Minibinder design against a Nostocales Orf172 domain protein

The target is a bacteriophage T5 Orf172 DNA-binding domain-containing protein from Nostocales, or possibly one domain of it. The site is a mostly helical surface with a short stretch of strand alongside, and the binder is a 65-residue minibinder. All structures and binding outcomes here are computed, not measured.

Target sequence: MSQFVYIVRSGETNRYKIGMTKNIYQRFKKLQGTDAPYYINSIHHIKVINSRVIEKYLHNKYKSYQVKGEWFELNENLVKSVVKDMDFQGILQLAAELSIEELLELQMELIKLCHSKIAQTSEIHC

Starting binder: MTERERRLAAKLERNALYRSFSKEKQEPVRSVFFLALRLATEEGSEEEDFALAGRAVRKRVGLDQ

Predicted complex (target, then binder):
Amino acid sequence: MSQFVYIVRSGETNRYKIGMTKNIYQRFKKLQGTDAPYYINSIHHIKVINSRVIEKYLHNKYKSYQVKGEWFELNENLVKSVVKDMDFQGILQLAAELSIEELLELQMELIKLCHSKIAQTSEIHC
Amino acid sequence: MTERERRLAAKLERNALYRSFSKEKQEPVRSVFFLALRLATEEGSEEEDFALAGRAVRKRVGLDQ
């Protein structure tokens, strides 16, 4: 069973919806329905373990920018902050599902990725 | 510990889910987040941009769609 958290933009406005769904494709299609006043732009979505927990966290943190329902008035910096929060919370949920052995393996994978990025930025072979 | 790492550690300590982990589990979880911060820095990204690390973690657990 898939769970997603998403943020979408209404046209070229500063209005963004932060929501959750079990079917991201169907949700985006429904948001584009005939009753939508503006084209809906998908900003970010992530597949997570428990979308309700993350959606509730985001709604609480950004409550002061809420205008109606699940819609928020956000500037560019706030949108970036929401996207970063989504990624942070998603990683933390995945870590909760991993054993210590699996976390150590993930740590090794990330170390290797760090080394790969360093090699890409240097002409000097290590 | 760098200033960025100090802020990240404080952010983790305020998180209810992280606080629910055993002390033994908190250490490798902190390490994962510090490596994510390092990746963001190497990409020239903002300190809390965990997109690359997030993709790697999701790929490992089969949530990379």

Round 1 tries F21->R/L35->F. As long as this pair is included, the binder is predicted to fall far short of the starting design. Originally, binder F21 lies against target L92 and A96, and binder L35 against target Q107, L110 and I111. The variant cannot be placed reliably. Either a charge on a nonpolar patch or an oversized ring could be responsible. The start remains the working design.

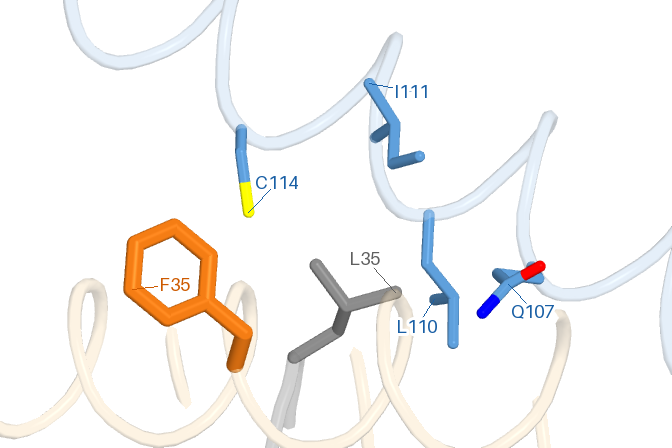
Binder L35->F overlaid on the earlier pose near target Q107, L110, I111 and C114, with the old side chain gray, the new one orange and target residues blue. In every panel, a dashed line is a polar contact in that particular model; the description keeps to bonds found in a majority of the models.

With F50->K/V57->E in round 2, the modelled grip on the target is far worse. Binder F50 normally covers target F88 and I91, while V57, in binder helix 4, meets target L94 and L106. No dependable pose emerges, plausibly because burying charges against these hydrophobic residues is costly. Neither replacement can be blamed individually, and both are dropped.

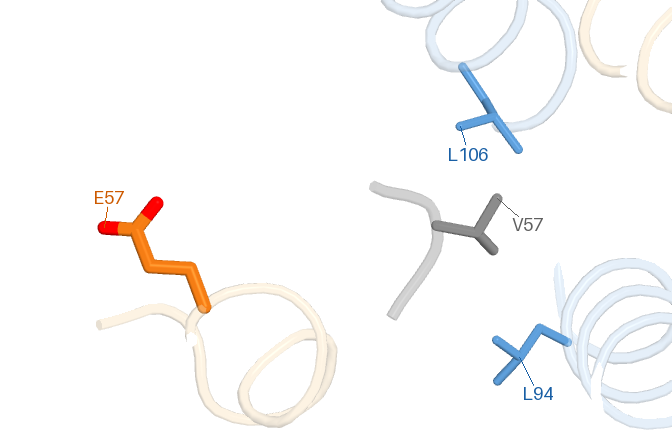
Binder V57->E overlaid on the earlier pose, with target L94 and L106.

In round 3, the predicted interaction between the target and the L12->I variant is essentially unaffected. Both side chains reach from binder helix 1 to target F88, suggesting that this contact tolerates a change in branching. The working design keeps leucine.

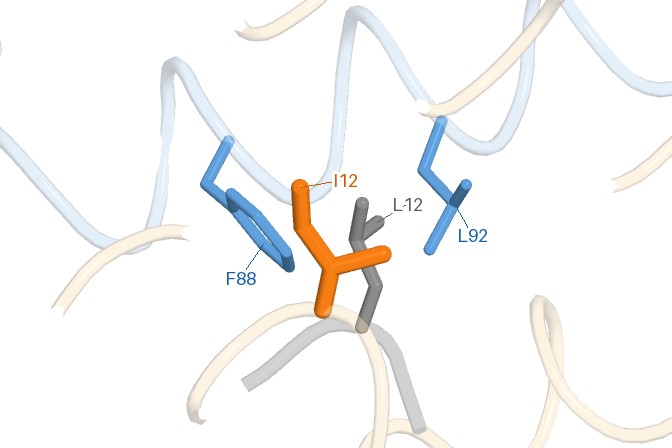
Binder L12->I beside target F88 and L92.

Round 4 looks at V29->Y, and the prediction is reduced binding. In binder helix 3, valine touches target A95 and L103. Tyrosine adds target A96 and a hydrogen bond to the backbone of target L92, but binder K11 and L12 lose target F88, and binder N15 loses target L92. The larger ring may lever that part of the binder away, costing more than it gains. Valine stays.

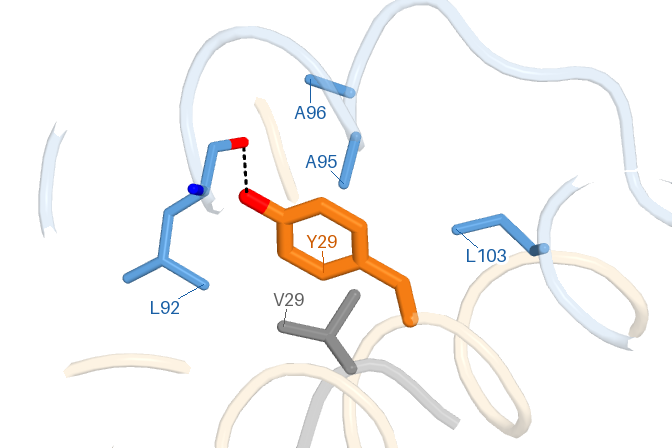
Binder V29->Y among target L92, A95, A96 and L103.

Round 5 tries L63->F. As long as it is included, the binder is expected to outbind the working design. From a loop near the binder's C-terminus, leucine reaches target K47 and I49. Phenylalanine keeps these and adds target V48 and L94, so its broad ring probably fills the space between strand and helix more fully. F63 joins the working design.

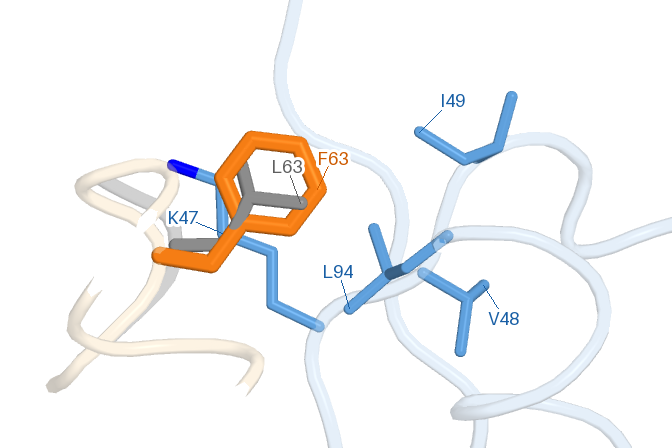
Binder L63->F with target K47, V48, I49 and L94.

With K11->R/R60->K in round 6, the predicted grip is about the same. Binder R11 stays on target F88 and forms a salt bridge to target D85, but also approaches the like charge of target K61. Binder K60 preserves the salt bridges to target E105 and E109 while trading target L106 for L98 and E102. Both replacements conserve charge, which may explain the even result. Neither is kept.

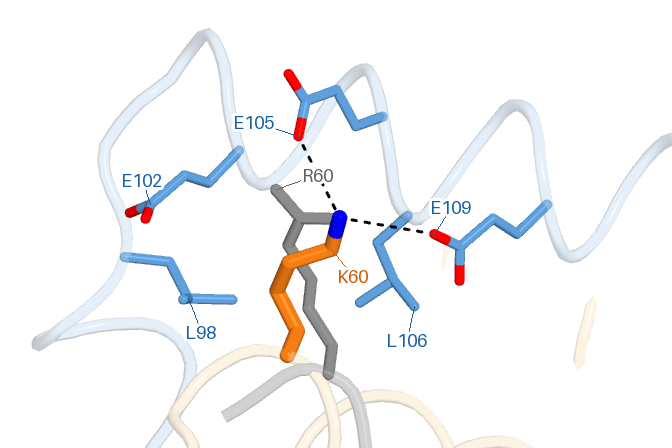
Binder R60->K with target L98, E102, E105, L106 and E109.

In round 7, the computed interaction between the target and the variant with R60->K alone is largely unchanged. Lysine again lies along target L98, E102 and E105, this time bridging only to E105. The bridge to target E109 therefore seems dispensable. The working design retains arginine.

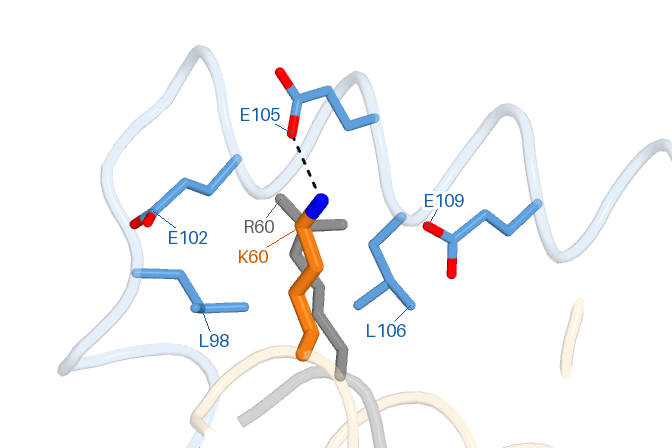
Binder R60->K on its own, near target L98, E102, E105, L106 and E109.

Round 8 looks at E47->K/F63->L, which is predicted to reduce binding. Binder E47, in a loop, only grazes target K84, and lysine there finds no lasting partner. Binder L63 holds target K47 and V48 but gives up I49 and L94. Given round 5, losing the ring is the likely cause, although the charge reversal may contribute. Both are discarded.

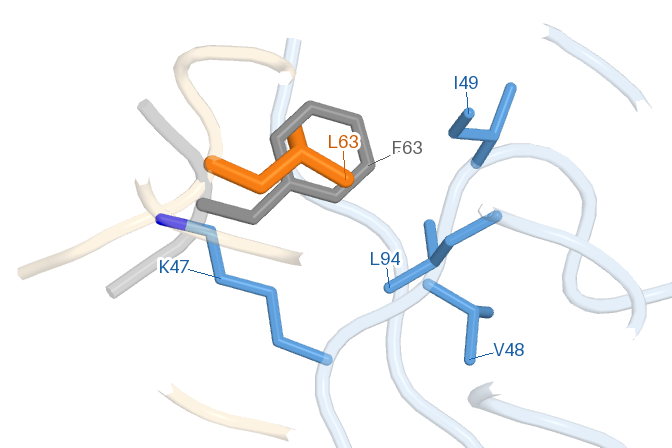
Binder F63->L beside target K47, V48, I49 and L94.

Round 9 tries L39->I/R58->Y. As long as both are present, the binder is expected to underperform the working design. In binder helix 3, isoleucine meets target L113 and C114 just as leucine does. In helix 4, tyrosine exchanges arginine's contact with target I46 for target K47 and L94, and elsewhere binder E42 loses target I118. These shifts do not clearly explain the decline, and the pair is dropped.

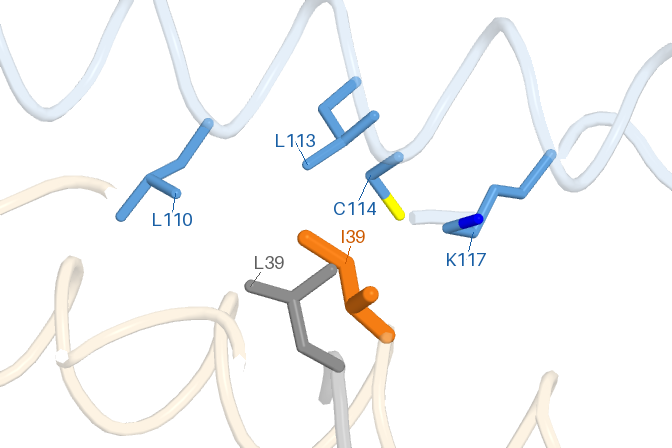
Binder L39->I with target L110, L113, C114 and K117.

With K11->I/E24->N in round 10, the modelled grip is worse. Binder position 11 still rests on target F88, and binder position 24 still only brushes target I100, so the contacts offer no clear cause. Removing a positive charge near target D85 is one possibility. The working design is unchanged.

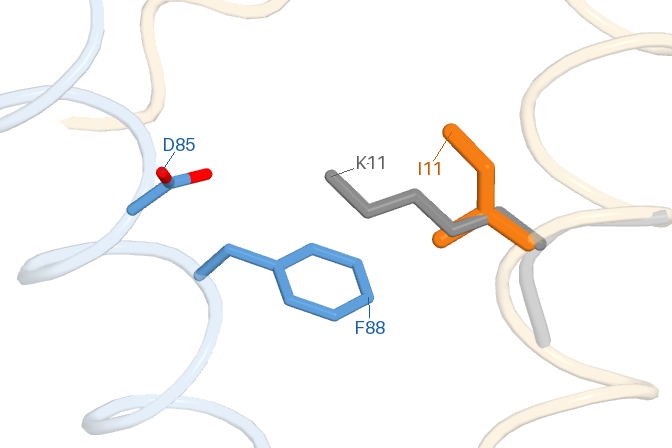
Binder K11->I near target D85 and F88.

In round 11, the predicted interaction between the target and the L12->Q variant suffers badly. Leucine sits against target F88, whereas the glutamine variant has no trustworthy placement. Since isoleucine is tolerated, this position appears to need a nonpolar side chain, whether to cover the target's ring or to steady binder helix 1. Leucine stays.

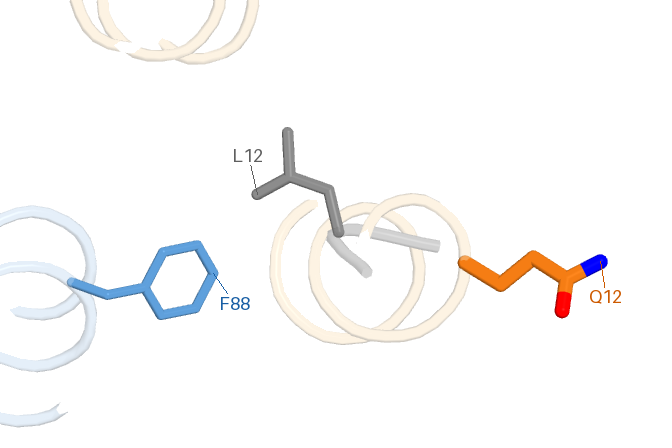
Binder L12->Q overlaid on the earlier pose, beside target F88.

Round 12 looks at G54->Y, and the prediction is enhanced binding. Glycine, in binder helix 4, hardly reaches target I91. Tyrosine lies against target I46, D87, G90, I91 and L94 and hydrogen-bonds to the backbone of target K47. It seems to fill a vacant hollow between strand and helix, burying its ring while satisfying a polar group. Y54 is carried forward alongside F63.

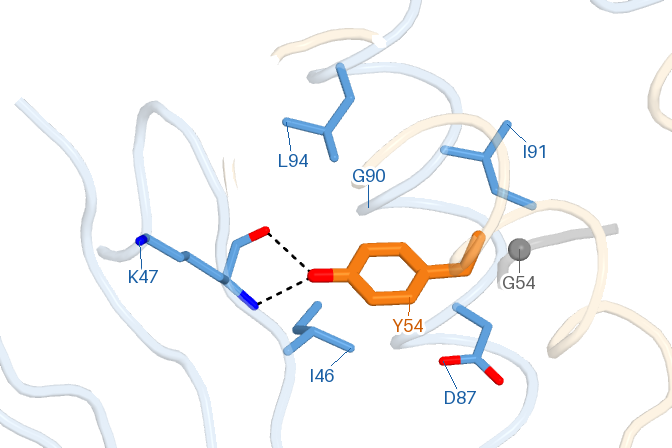
Binder G54->Y among target I46, K47, D87, G90, I91 and L94.

Round 13 tries K11->R alone. As long as it is included, the binder is predicted to track the working design closely. Lysine and arginine both touch target F88 and form a salt bridge with target D85, so either long, positive side chain appears to serve. Lysine is retained.

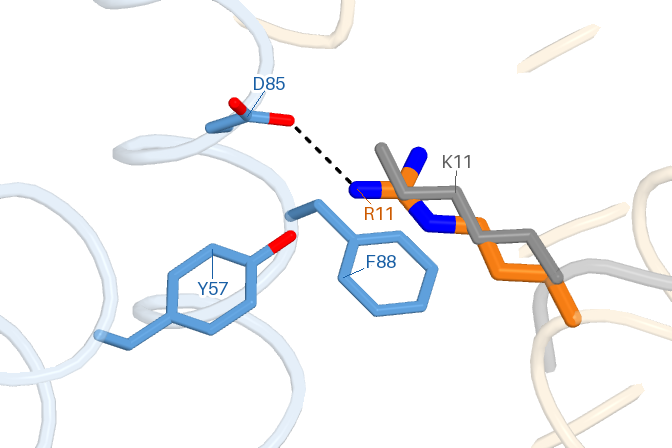
Binder K11->R with target Y57, D85 and F88.

With E42->L/R60->K in round 14, the binder is predicted to grip the target better. Binder E42, late in helix 3, only skims target T121 and I124, while leucine settles against target C114, K117 and I118. Binder K60 maintains the salt bridges to target E105 and E109. Because R60->K alone makes little difference on an earlier design, the new nonpolar packing is the likelier source of the gain. Both replacements enter the working design.

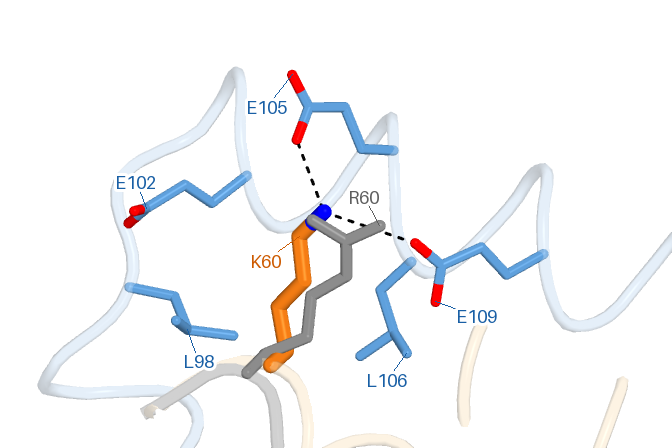
Binder R60->K alongside target L98, E102, E105, L106 and E109.

In round 15, the modelled interaction between the target and the E43->D variant is about the same. Although shorter, aspartate still touches target K117 and forms the salt bridge, suggesting that either acid can span the distance. Glutamate stays.

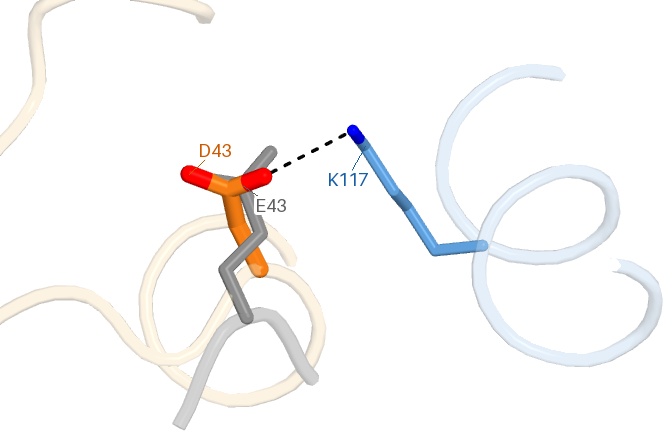
Binder E43->D beside target K117.

Round 16 looks at E24->D/L35->I, which does little to predicted binding. Binder position 24 remains at the fringe of target I100, and binder I35 keeps leucine's contacts with target Q107, L110 and I111, though binder V32 loses target L110. Similar chemistry probably accounts for the similar result. Neither replacement is adopted.

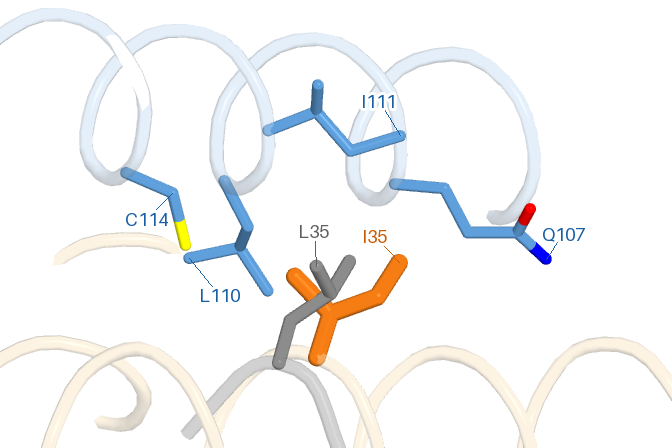
Binder L35->I with target Q107, L110, I111 and C114.

The best design overall comes from round 14 and carries E42->L/G54->Y/R60->K/L63->F. It is predicted to bind far better than the start, and its interface is modelled with confidence.

Final binder: MTERERRLAAKLERNALYRSFSKEKQEPVRSVFFLALRLATLEGSEEEDFALAYRAVRKKVGFDQ

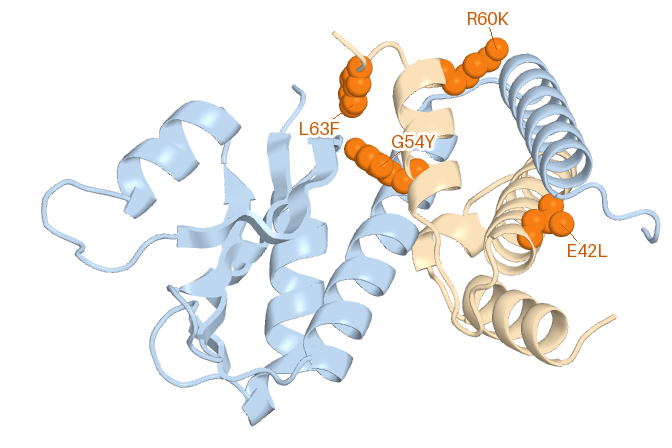
The final complex, with the target pale blue, the binder pale orange and side chains that differ from the start as orange spheres.

The predictions favor broad nonpolar coverage of this target's helices, with aromatic rings at binder positions 54 and 63 reaching both target L94 and the strand around target K47. They also appear to favor leucine at binder position 42, against target C114 and I118. Binder position 12 does well with leucine or isoleucine against target F88. Binder F21, L35, F50 and V57 are best left hydrophobic, though that evidence comes from paired replacements. Around this core, the favored designs keep complementary charges: lysine or arginine at binder positions 11 and 60, near target D85 and E105 respectively, and either acid at binder position 43, facing target K117.

The predictions disfavor polar or charged side chains on the hydrophobic face, and tyrosine in place of the compact binder V29. Added bulk seems to pay where the interface has room for it, and to cost where it displaces existing contacts.